Reshaping a minibinder against a DUF2203 protein

The surface our binder covers runs across two helices of the target and onto the neighbouring strands and loops, mixing hydrophobic patches with charged side chains. The target is a DUF2203 domain-containing protein from a Chloroflexota bacterium, and the binder is a helical minibinder of 84 residues.

Target sequence: MPRRFSREEADALLPEIAPHLTQLRDLKHQNDETRSAVDDLQSTLKGNGHGLDVDMARLSRALQSTGAAINGLIERVTSLGVEVKDLELGLVDFRGERDGREIYLCWKLGEERVAFWHELNAGYASRQPLD

Starting binder: MREEIEEELRKVDEQIEEAERAYKRDEPVEVWAKYIQIQKYKDKVKGVSPEALEIMLYWGRVPAKEFLKFLESLKEYLEEELKR

Predicted starting complex, target first:
């Protein structure tokens, strides 16, 4: 059974998870840039057949390294009972309760505190203020 | 448990709808945020190659058709679990 959070309990986790979410966003950007470099290099090699296998191997290892780091941070945040929803926004959900039913408390990087919620089958776009 | 399986099925149904929209637009699906789900069920799905699973787990973006194969097989698995 997933951990349930009050608004105050979720707020208390923000100082711990915000640095992880910032790092996740930065790693995703690094991974995206490396992938673009791989795609560009593959296009060049197909076009002229040049042997740049050392550069391709280096880029592939960088993709794997940043990917593993991303997955490790997702595991770390998840171990606190928090669900990561979007790496670009730094968006997370906390399982909570409202009017006797389960809901998600919703927060993203840049928001001062947990101030929104949505139904379990909904998401960020339909979130509502807690107050 | 039954409640957990039903919750996962609702999640999977929403993911299928999203992935179908991406497929129609010829767009890939980003799956970084689905890592925990994919890792949990990778050994329960059928018809998804080991190479496709590695792409989902470590490359964070996959053709929509490949993610649909994963989701549809996961849906079948979860539906069978509800019958037990």
């Amino acid at each position: 059974m997933p951990r349930r959070f009050s608004r105050e309990e979720a707020d208390a986790l923000l100082p711990e998870i915000a640095p992880h979410l910032t790092q996740l966003r930065d790693l995703k950007h690094q991974n995206d840039e490396t992938r673009s470099a791989v795609d560009d290099l593959q296009s060049t090699l197909k076009g002229n057949g040049h042997g740049l296998d050392v550069d391709m191997a280096r880029l592939s290892r960088a993709l794997q390294s940043t990917g593993a780091a991303i997955n490790g941070l997702i595991e770390r945040v998840t171990s606190l009972g928090v669900e990561v929803k979007d790496l670009e926004l730094g968006l997370v959900d906390f399982r909570g309760e409202r009017d006797g039913r389960e809901i998600y408390l919703c927060w993203k990087l840049g928001e001062e505190r947990v101030a929104f919620w949505h139904e379990l089958n909904a998401g960020y776009a339909s979130r509502q203020p807690l107050d | 448990m039954r409640e957990e399986i039903e919750e996962e099925l609702r999640k999977v149904d929403e993911q299928i709808e999203e992935a179908e929209r991406a497929y129609k637009r010829d767009e890939p699906v980003e799956v970084w945020a689905k890592y925990i789900q994919i890792q949990k069920y990778k050994d329960k799905v059928k018809g998804v190659s080991p190479e496709a699973l590695e792409i989902m787990l470590y490359w964070g973006r996959v053709p929509a058709k490949e993610f649909l194969k994963f989701l549809e097989s996961l849906k079948e698995y979860l539906e069978e679990e509800l019958k037990r």

Every structure and binding outcome here is a computational estimate, and none has been measured. Each variant is made from the best design so far, which we call the parent, and mutated residues always belong to the binder.

1. We begin with leucine in place of Tyr23 and asparagine in place of Trp59. Against the target, this form is predicted to perform better than the starting design. Position 23, in the first helix, has no lasting target contact either way. In the third helix, Asn59 keeps the backbone hydrogen bond to the target's Arg35 and packs against that arginine, where tryptophan lay against Leu63. A small polar residue may suit this charged neighbour, though we cannot separate the two mutations. Both are carried forward.

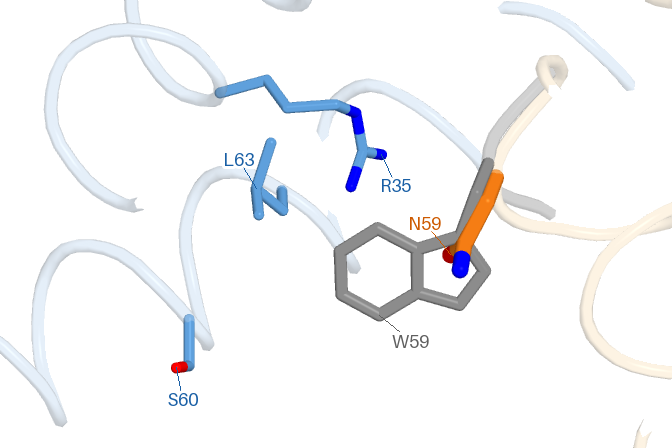
Asparagine in place of Trp59 near the target's Arg35 and Leu63, with the old side chain gray, the new one orange and target residues blue. In every panel, a dashed line is a polar contact in that particular model; the description keeps to bonds found in a majority of the models.

2. Next come histidines in place of both Trp32 and Tyr35. With these, the modelled complex seems far more loosely bound. In the parent, the loop residue Trp32 rests on the target's Gly67, Ile70 and Leu87, while Tyr35, in the second helix, lies against Asn71 and hydrogen-bonds to Glu75. The variant has no reliable placement, perhaps because two smaller, polar rings cover too little of this surface.

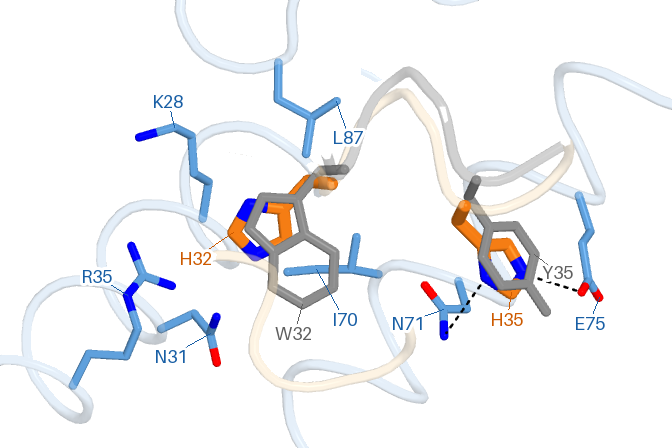
Histidines in place of Trp32 and Tyr35, with the target's Ile70, Asn71, Glu75 and Leu87.

3. Glutamine in place of Trp32, with phenylalanine in place of Lys44, is predicted to reduce affinity sharply compared with the parent. Again the binder cannot be positioned with confidence. Lys44, in the second helix, has no regular partner on the target, so suspicion falls on the loss of tryptophan's broad hydrophobic face, although neither mutation is tested alone.

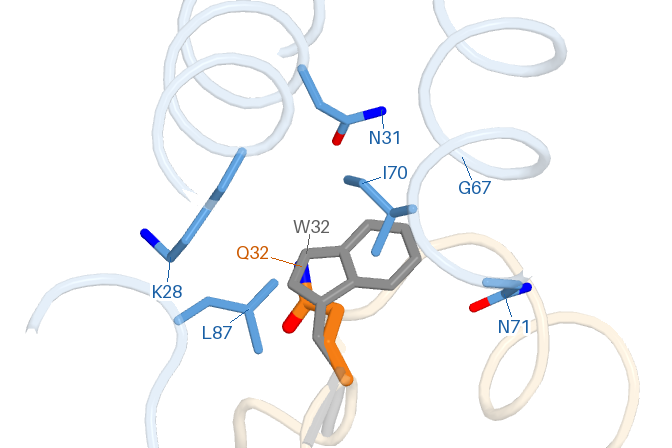
Glutamine in place of Trp32, overlaid on the parent's pose, near the target's Gly67, Ile70 and Leu87.

4. Now we put tyrosine in place of Glu4, phenylalanine in place of Tyr35 and valine in place of Leu57. The expected effect is that binding gets much weaker. In the parent, these residues hydrogen-bond to the target: Glu4, in the first helix, to the backbone of Met1, Tyr35 to Glu75, and Leu57, in the third helix, through its own backbone to Asn71. No dependable pose emerges, so we cannot tell which change matters.

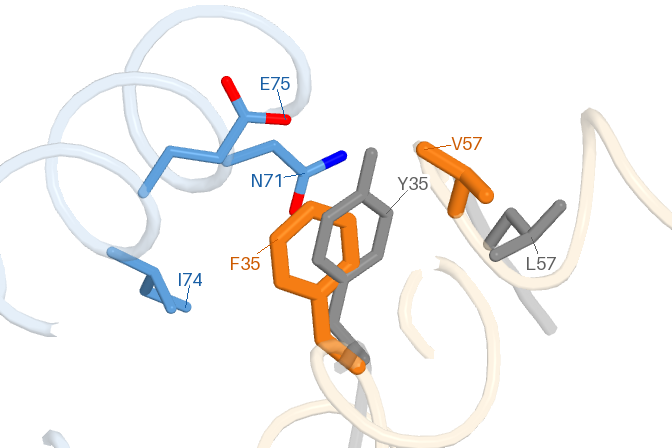
Phenylalanine in place of Tyr35 and valine in place of Leu57, beside the target's Asn71, Ile74 and Glu75.

5. The form with tyrosine in place of Trp32 is expected to perform worse against the target than the parent. Tyrosine still reaches the target's Ile70 and Leu87, adds Lys28, and hydrogen-bonds to Asn31 and Asp32. But it leaves Gly67, and the binder's Glu30 stops packing on Lys28. Glycine leaves room for a broad ring to lie close to a helix, and the new polar contacts apparently do not make up for tryptophan's fit.

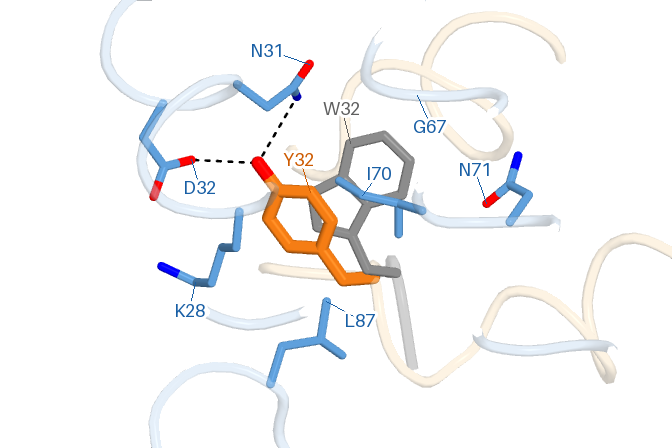
Tyrosine in place of Trp32 among the target's Lys28, Asn31, Asp32, Gly67, Ile70 and Leu87.

6. With threonine in place of Ile36, the predicted complex seems more loosely bound. From the second helix, isoleucine packs against the target's Ile74, Glu75 and Thr78, whereas threonine only grazes Ile74 and Thr78. This single mutation suggests that the spot needs nonpolar bulk, which the shorter, polar side chain cannot supply.

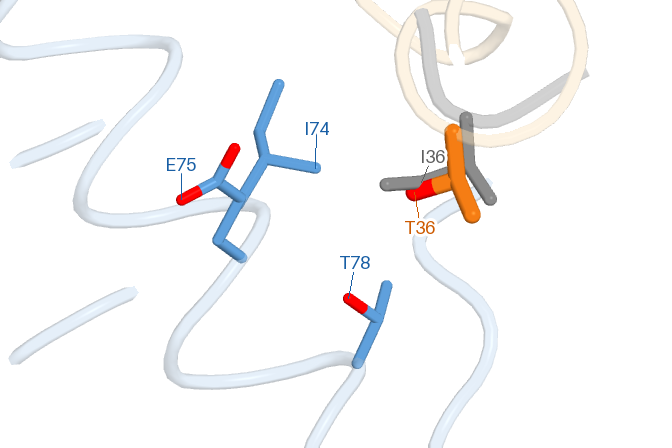
Threonine in place of Ile36, facing the target's Ile74, Glu75 and Thr78.

7. Tyrosine in place of Glu14, leucine in place of Ala33 and phenylalanine in place of Tyr58 are together predicted to reduce affinity. Position 14, in the first helix, loses its faint contact with the target's Asn121, and position 58, in the third, still only skims Gly67 and Asn71. In the loop, Leu33 extends alanine's contact with the target's Lys85 to Val84 and Leu87, but the binder's Ile36 comes off Ile74. The extra bulk may displace neighbouring packing, though no mutation is isolated.

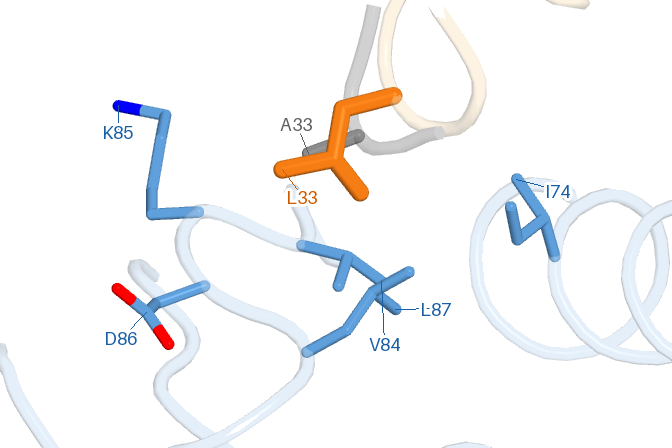
Leucine in place of Ala33 beside the target's Val84, Lys85 and Leu87.

8. We try glutamine in place of Glu30 and tyrosine in place of Asn59. The predicted effect is that binding gets much weaker. The loop residue Glu30 forms a salt bridge with the target's Lys28, which neutral glutamine hardly reaches. Tyr59 keeps the backbone hydrogen bond to the target's Arg35 but loses the packing, and the binder's Arg61 now sits near that like charge. Either mutation could contribute.

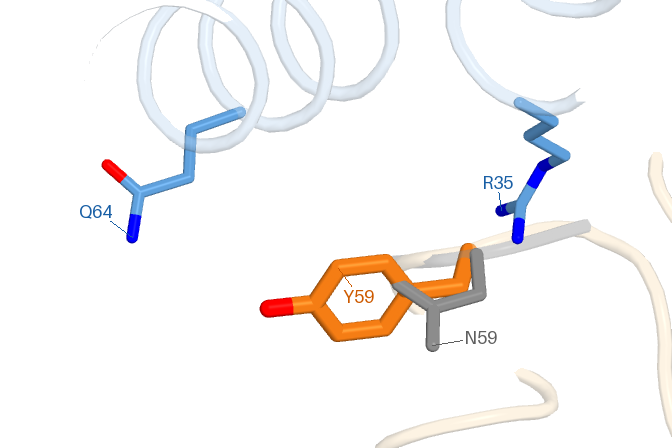
Tyrosine in place of Asn59, with the target's Arg35 and Gln64.

9. Against the target, the form with arginine in place of Glu30 is computed to perform far worse than the parent. A positive side chain replaces the salt-bridge partner of the target's Lys28, and the model finds no convincing pose. Since this mutation stands alone, we have better grounds to infer that position 30 needs its negative charge.

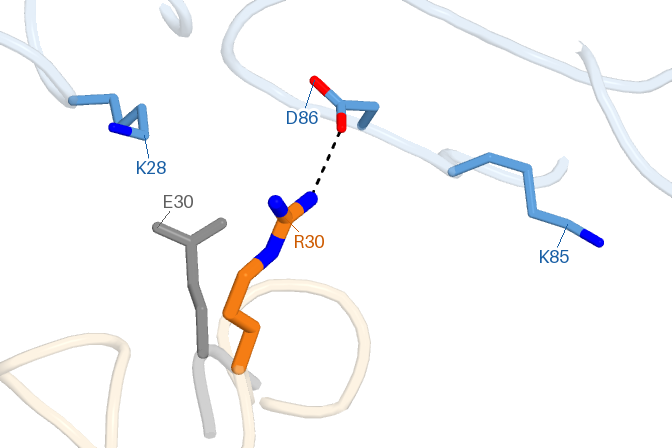
Arginine in place of Glu30 near the target's Lys28, Lys85 and Asp86.

10. With alanine in place of Glu7, leucine in place of Tyr35 and valine in place of Ile36, the modelled complex seems much more loosely bound. Position 7, in the first helix, gives up its salt bridge to the target's Arg95, though the binder's Glu4 takes over that pairing. Leu35 trades the target's Asn71 and Glu75 for Ile74, and Val36 retains only Thr78. The smaller side chains probably leave this helix poorly covered, but the three effects are entangled.

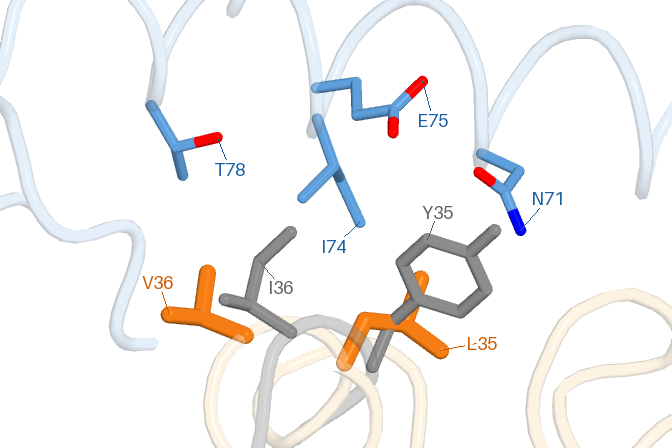
Leucine in place of Tyr35 and valine in place of Ile36, against the target's Asn71, Ile74, Glu75 and Thr78.

11. Glutamine in place of Glu4, with leucine in place of Tyr58, is predicted to roughly preserve affinity. Gln4 loses the hydrogen bond to the target's Met1 and only brushes it and Pro2, while Leu58 exchanges light contacts with Gly67 and Asn71 for packing on Ala68. These positions may be tolerant, or a loss and a gain may cancel. We keep the parent.

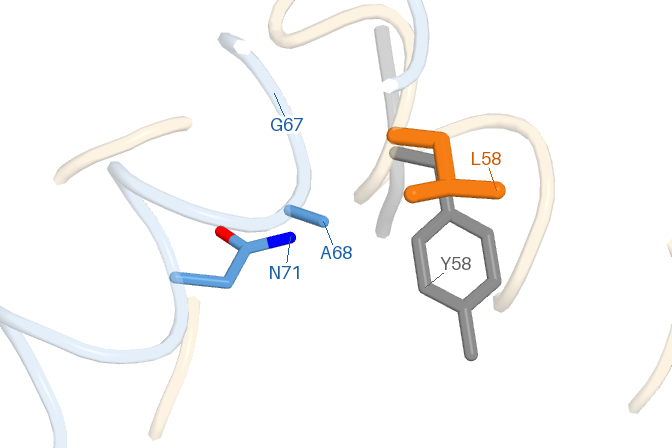
Leucine in place of Tyr58 near the target's Gly67, Ala68 and Asn71.

12. The expected effect of methionine in place of Ile55 is that binding gets stronger. Neither side chain has a persistent target contact from this spot in the third helix, so direct contacts do not explain the result. The binder's Trp32 does gain packing on the target's Lys28, which might reflect a small rearrangement within the binder. This variant becomes the parent.

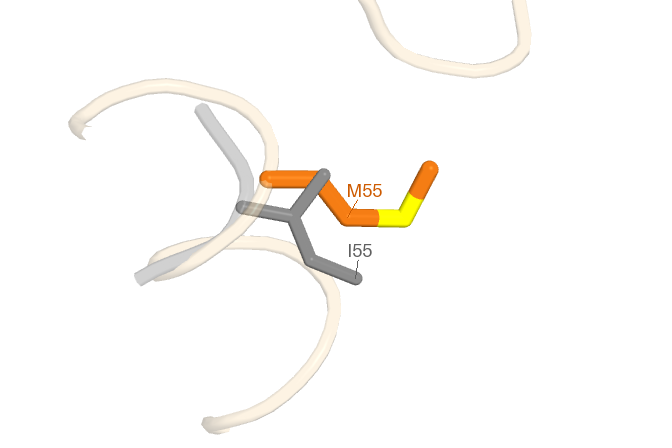
Methionine in place of Ile55, with no target residue close enough to draw.

13. Here we have tyrosine in place of Glu30, isoleucine in place of Ala33 and histidine in place of Tyr35. This form is predicted to perform far worse against the target than the parent. It removes the charge that pairs with the target's Lys28, adds bulk beside Lys85 and shrinks the ring on Asn71 and Glu75. Its placement is too uncertain to apportion the loss.

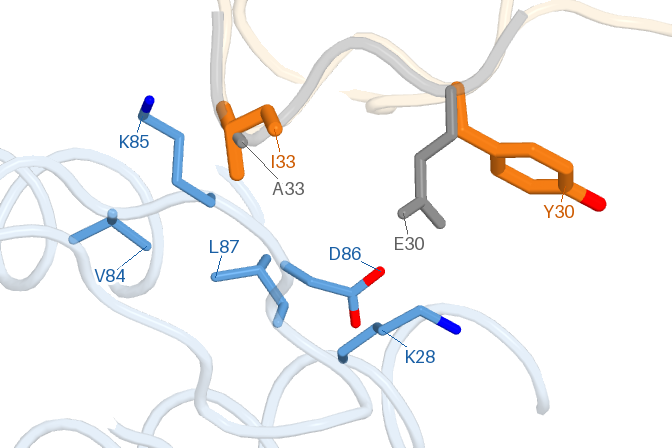
Tyrosine in place of Glu30 and isoleucine in place of Ala33, near the target's Lys28, Val84, Lys85 and Leu87.

14. With phenylalanine in place of Leu57 and glutamate in place of Tyr58, the computed complex seems far more loosely bound. The backbone hydrogen bond from position 57 to the target's Asn71 disappears, and neither new residue holds a contact. The whole binder shifts, breaking Glu7's salt bridge to the target's Arg95. A backbone bond needs no particular side chain, so these mutations may act by disturbing how the third helix sits.

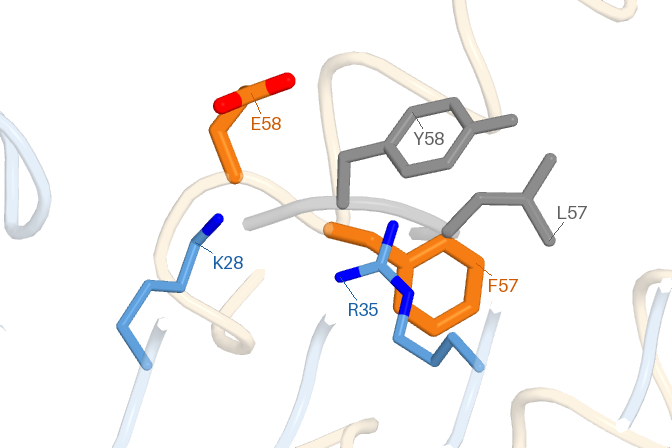
Phenylalanine in place of Leu57 and glutamate in place of Tyr58, with the parent overlaid on the variant's pose and the target's Lys28 and Arg35 drawn.

15. Aspartate in place of Glu7, tyrosine in place of Glu14 and phenylalanine in place of Tyr35 are together predicted to enhance affinity. The shorter Asp7 keeps the salt bridge to the target's Arg95 without lying close to the like-charged Glu102. Tyr14 packs on the target's Asn121 and Ala122, and Phe35 stays on Asn71 and Glu75 without a hydrogen bond. Elsewhere, the binder's Glu3 and Glu4 gain packing on the target's Met1, while Ile36 leaves Ile74. Tyr14 and Phe35 each appeared in a poorer variant earlier, so context evidently matters and neither can take sole credit. All three mutations are carried forward.

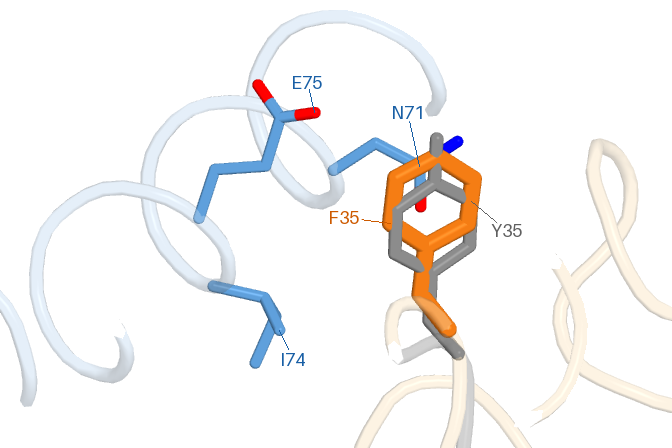
Phenylalanine in place of Tyr35 against the target's Asn71, Ile74 and Glu75.

16. We put arginine in place of Asp7 and methionine in place of Phe35. The predicted effect is that binding gets much weaker. Arg7 gains a salt bridge to the target's Glu102 and some packing, but it now faces the positive Arg3 and Arg95, and the binder's Glu3 and Glu4 lose hold of Met1. Met35 keeps the ring's partners and adds the target's Ile74. Charge repulsion is a plausible cause, though losing the ring may also count.

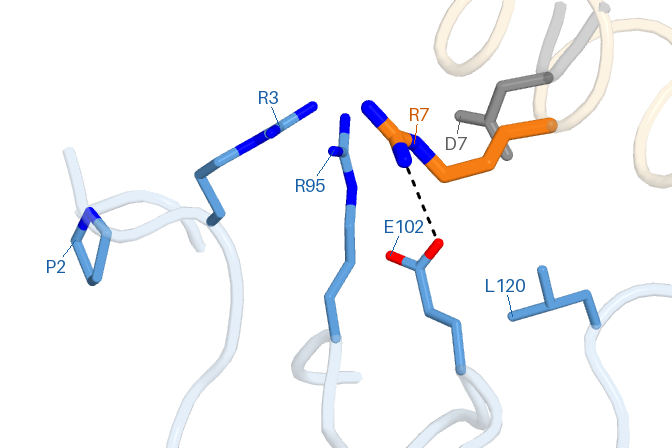
Arginine in place of Asp7 among the target's Arg3, Arg95, Glu102 and Leu120.

The best design overall is variant 15, which carries Asp7, Tyr14, Leu23, Phe35, Met55 and Asn59. It is predicted to bind far better than the starting design, with a confidently modelled interface.

Final binder: MREEIEDELRKVDYQIEEAERALKRDEPVEVWAKFIQIQKYKDKVKGVSPEALEMMLYNGRVPAKEFLKFLESLKEYLEEELKR

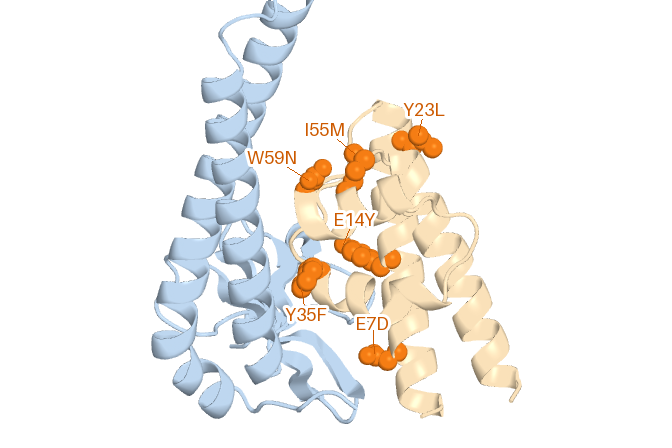
The final complex, with the target pale blue, the binder pale orange and side chains that differ from the start as orange spheres.

So what does this target want? The predictions favor tryptophan at binder position 32 over the target's Gly67, Ile70 and Leu87, phenylalanine or tyrosine at 35 against Asn71 and Glu75, and isoleucine at 36 against Glu75 and Thr78. Around this core they favor acids at 30 and 7, paired with the target's Lys28 and Arg95. The best design also has a small alanine at 33, Tyr14 on the target's Asn121, Asn59 on its Arg35 and Leu57's backbone bonded to its Asn71, though none is tested alone. Methionine at 55 is favored without touching the target. The predictions argue against positive charges at 30 or 7, smaller or more polar side chains at 32 and 36, and changes in the third helix that unseat the binder.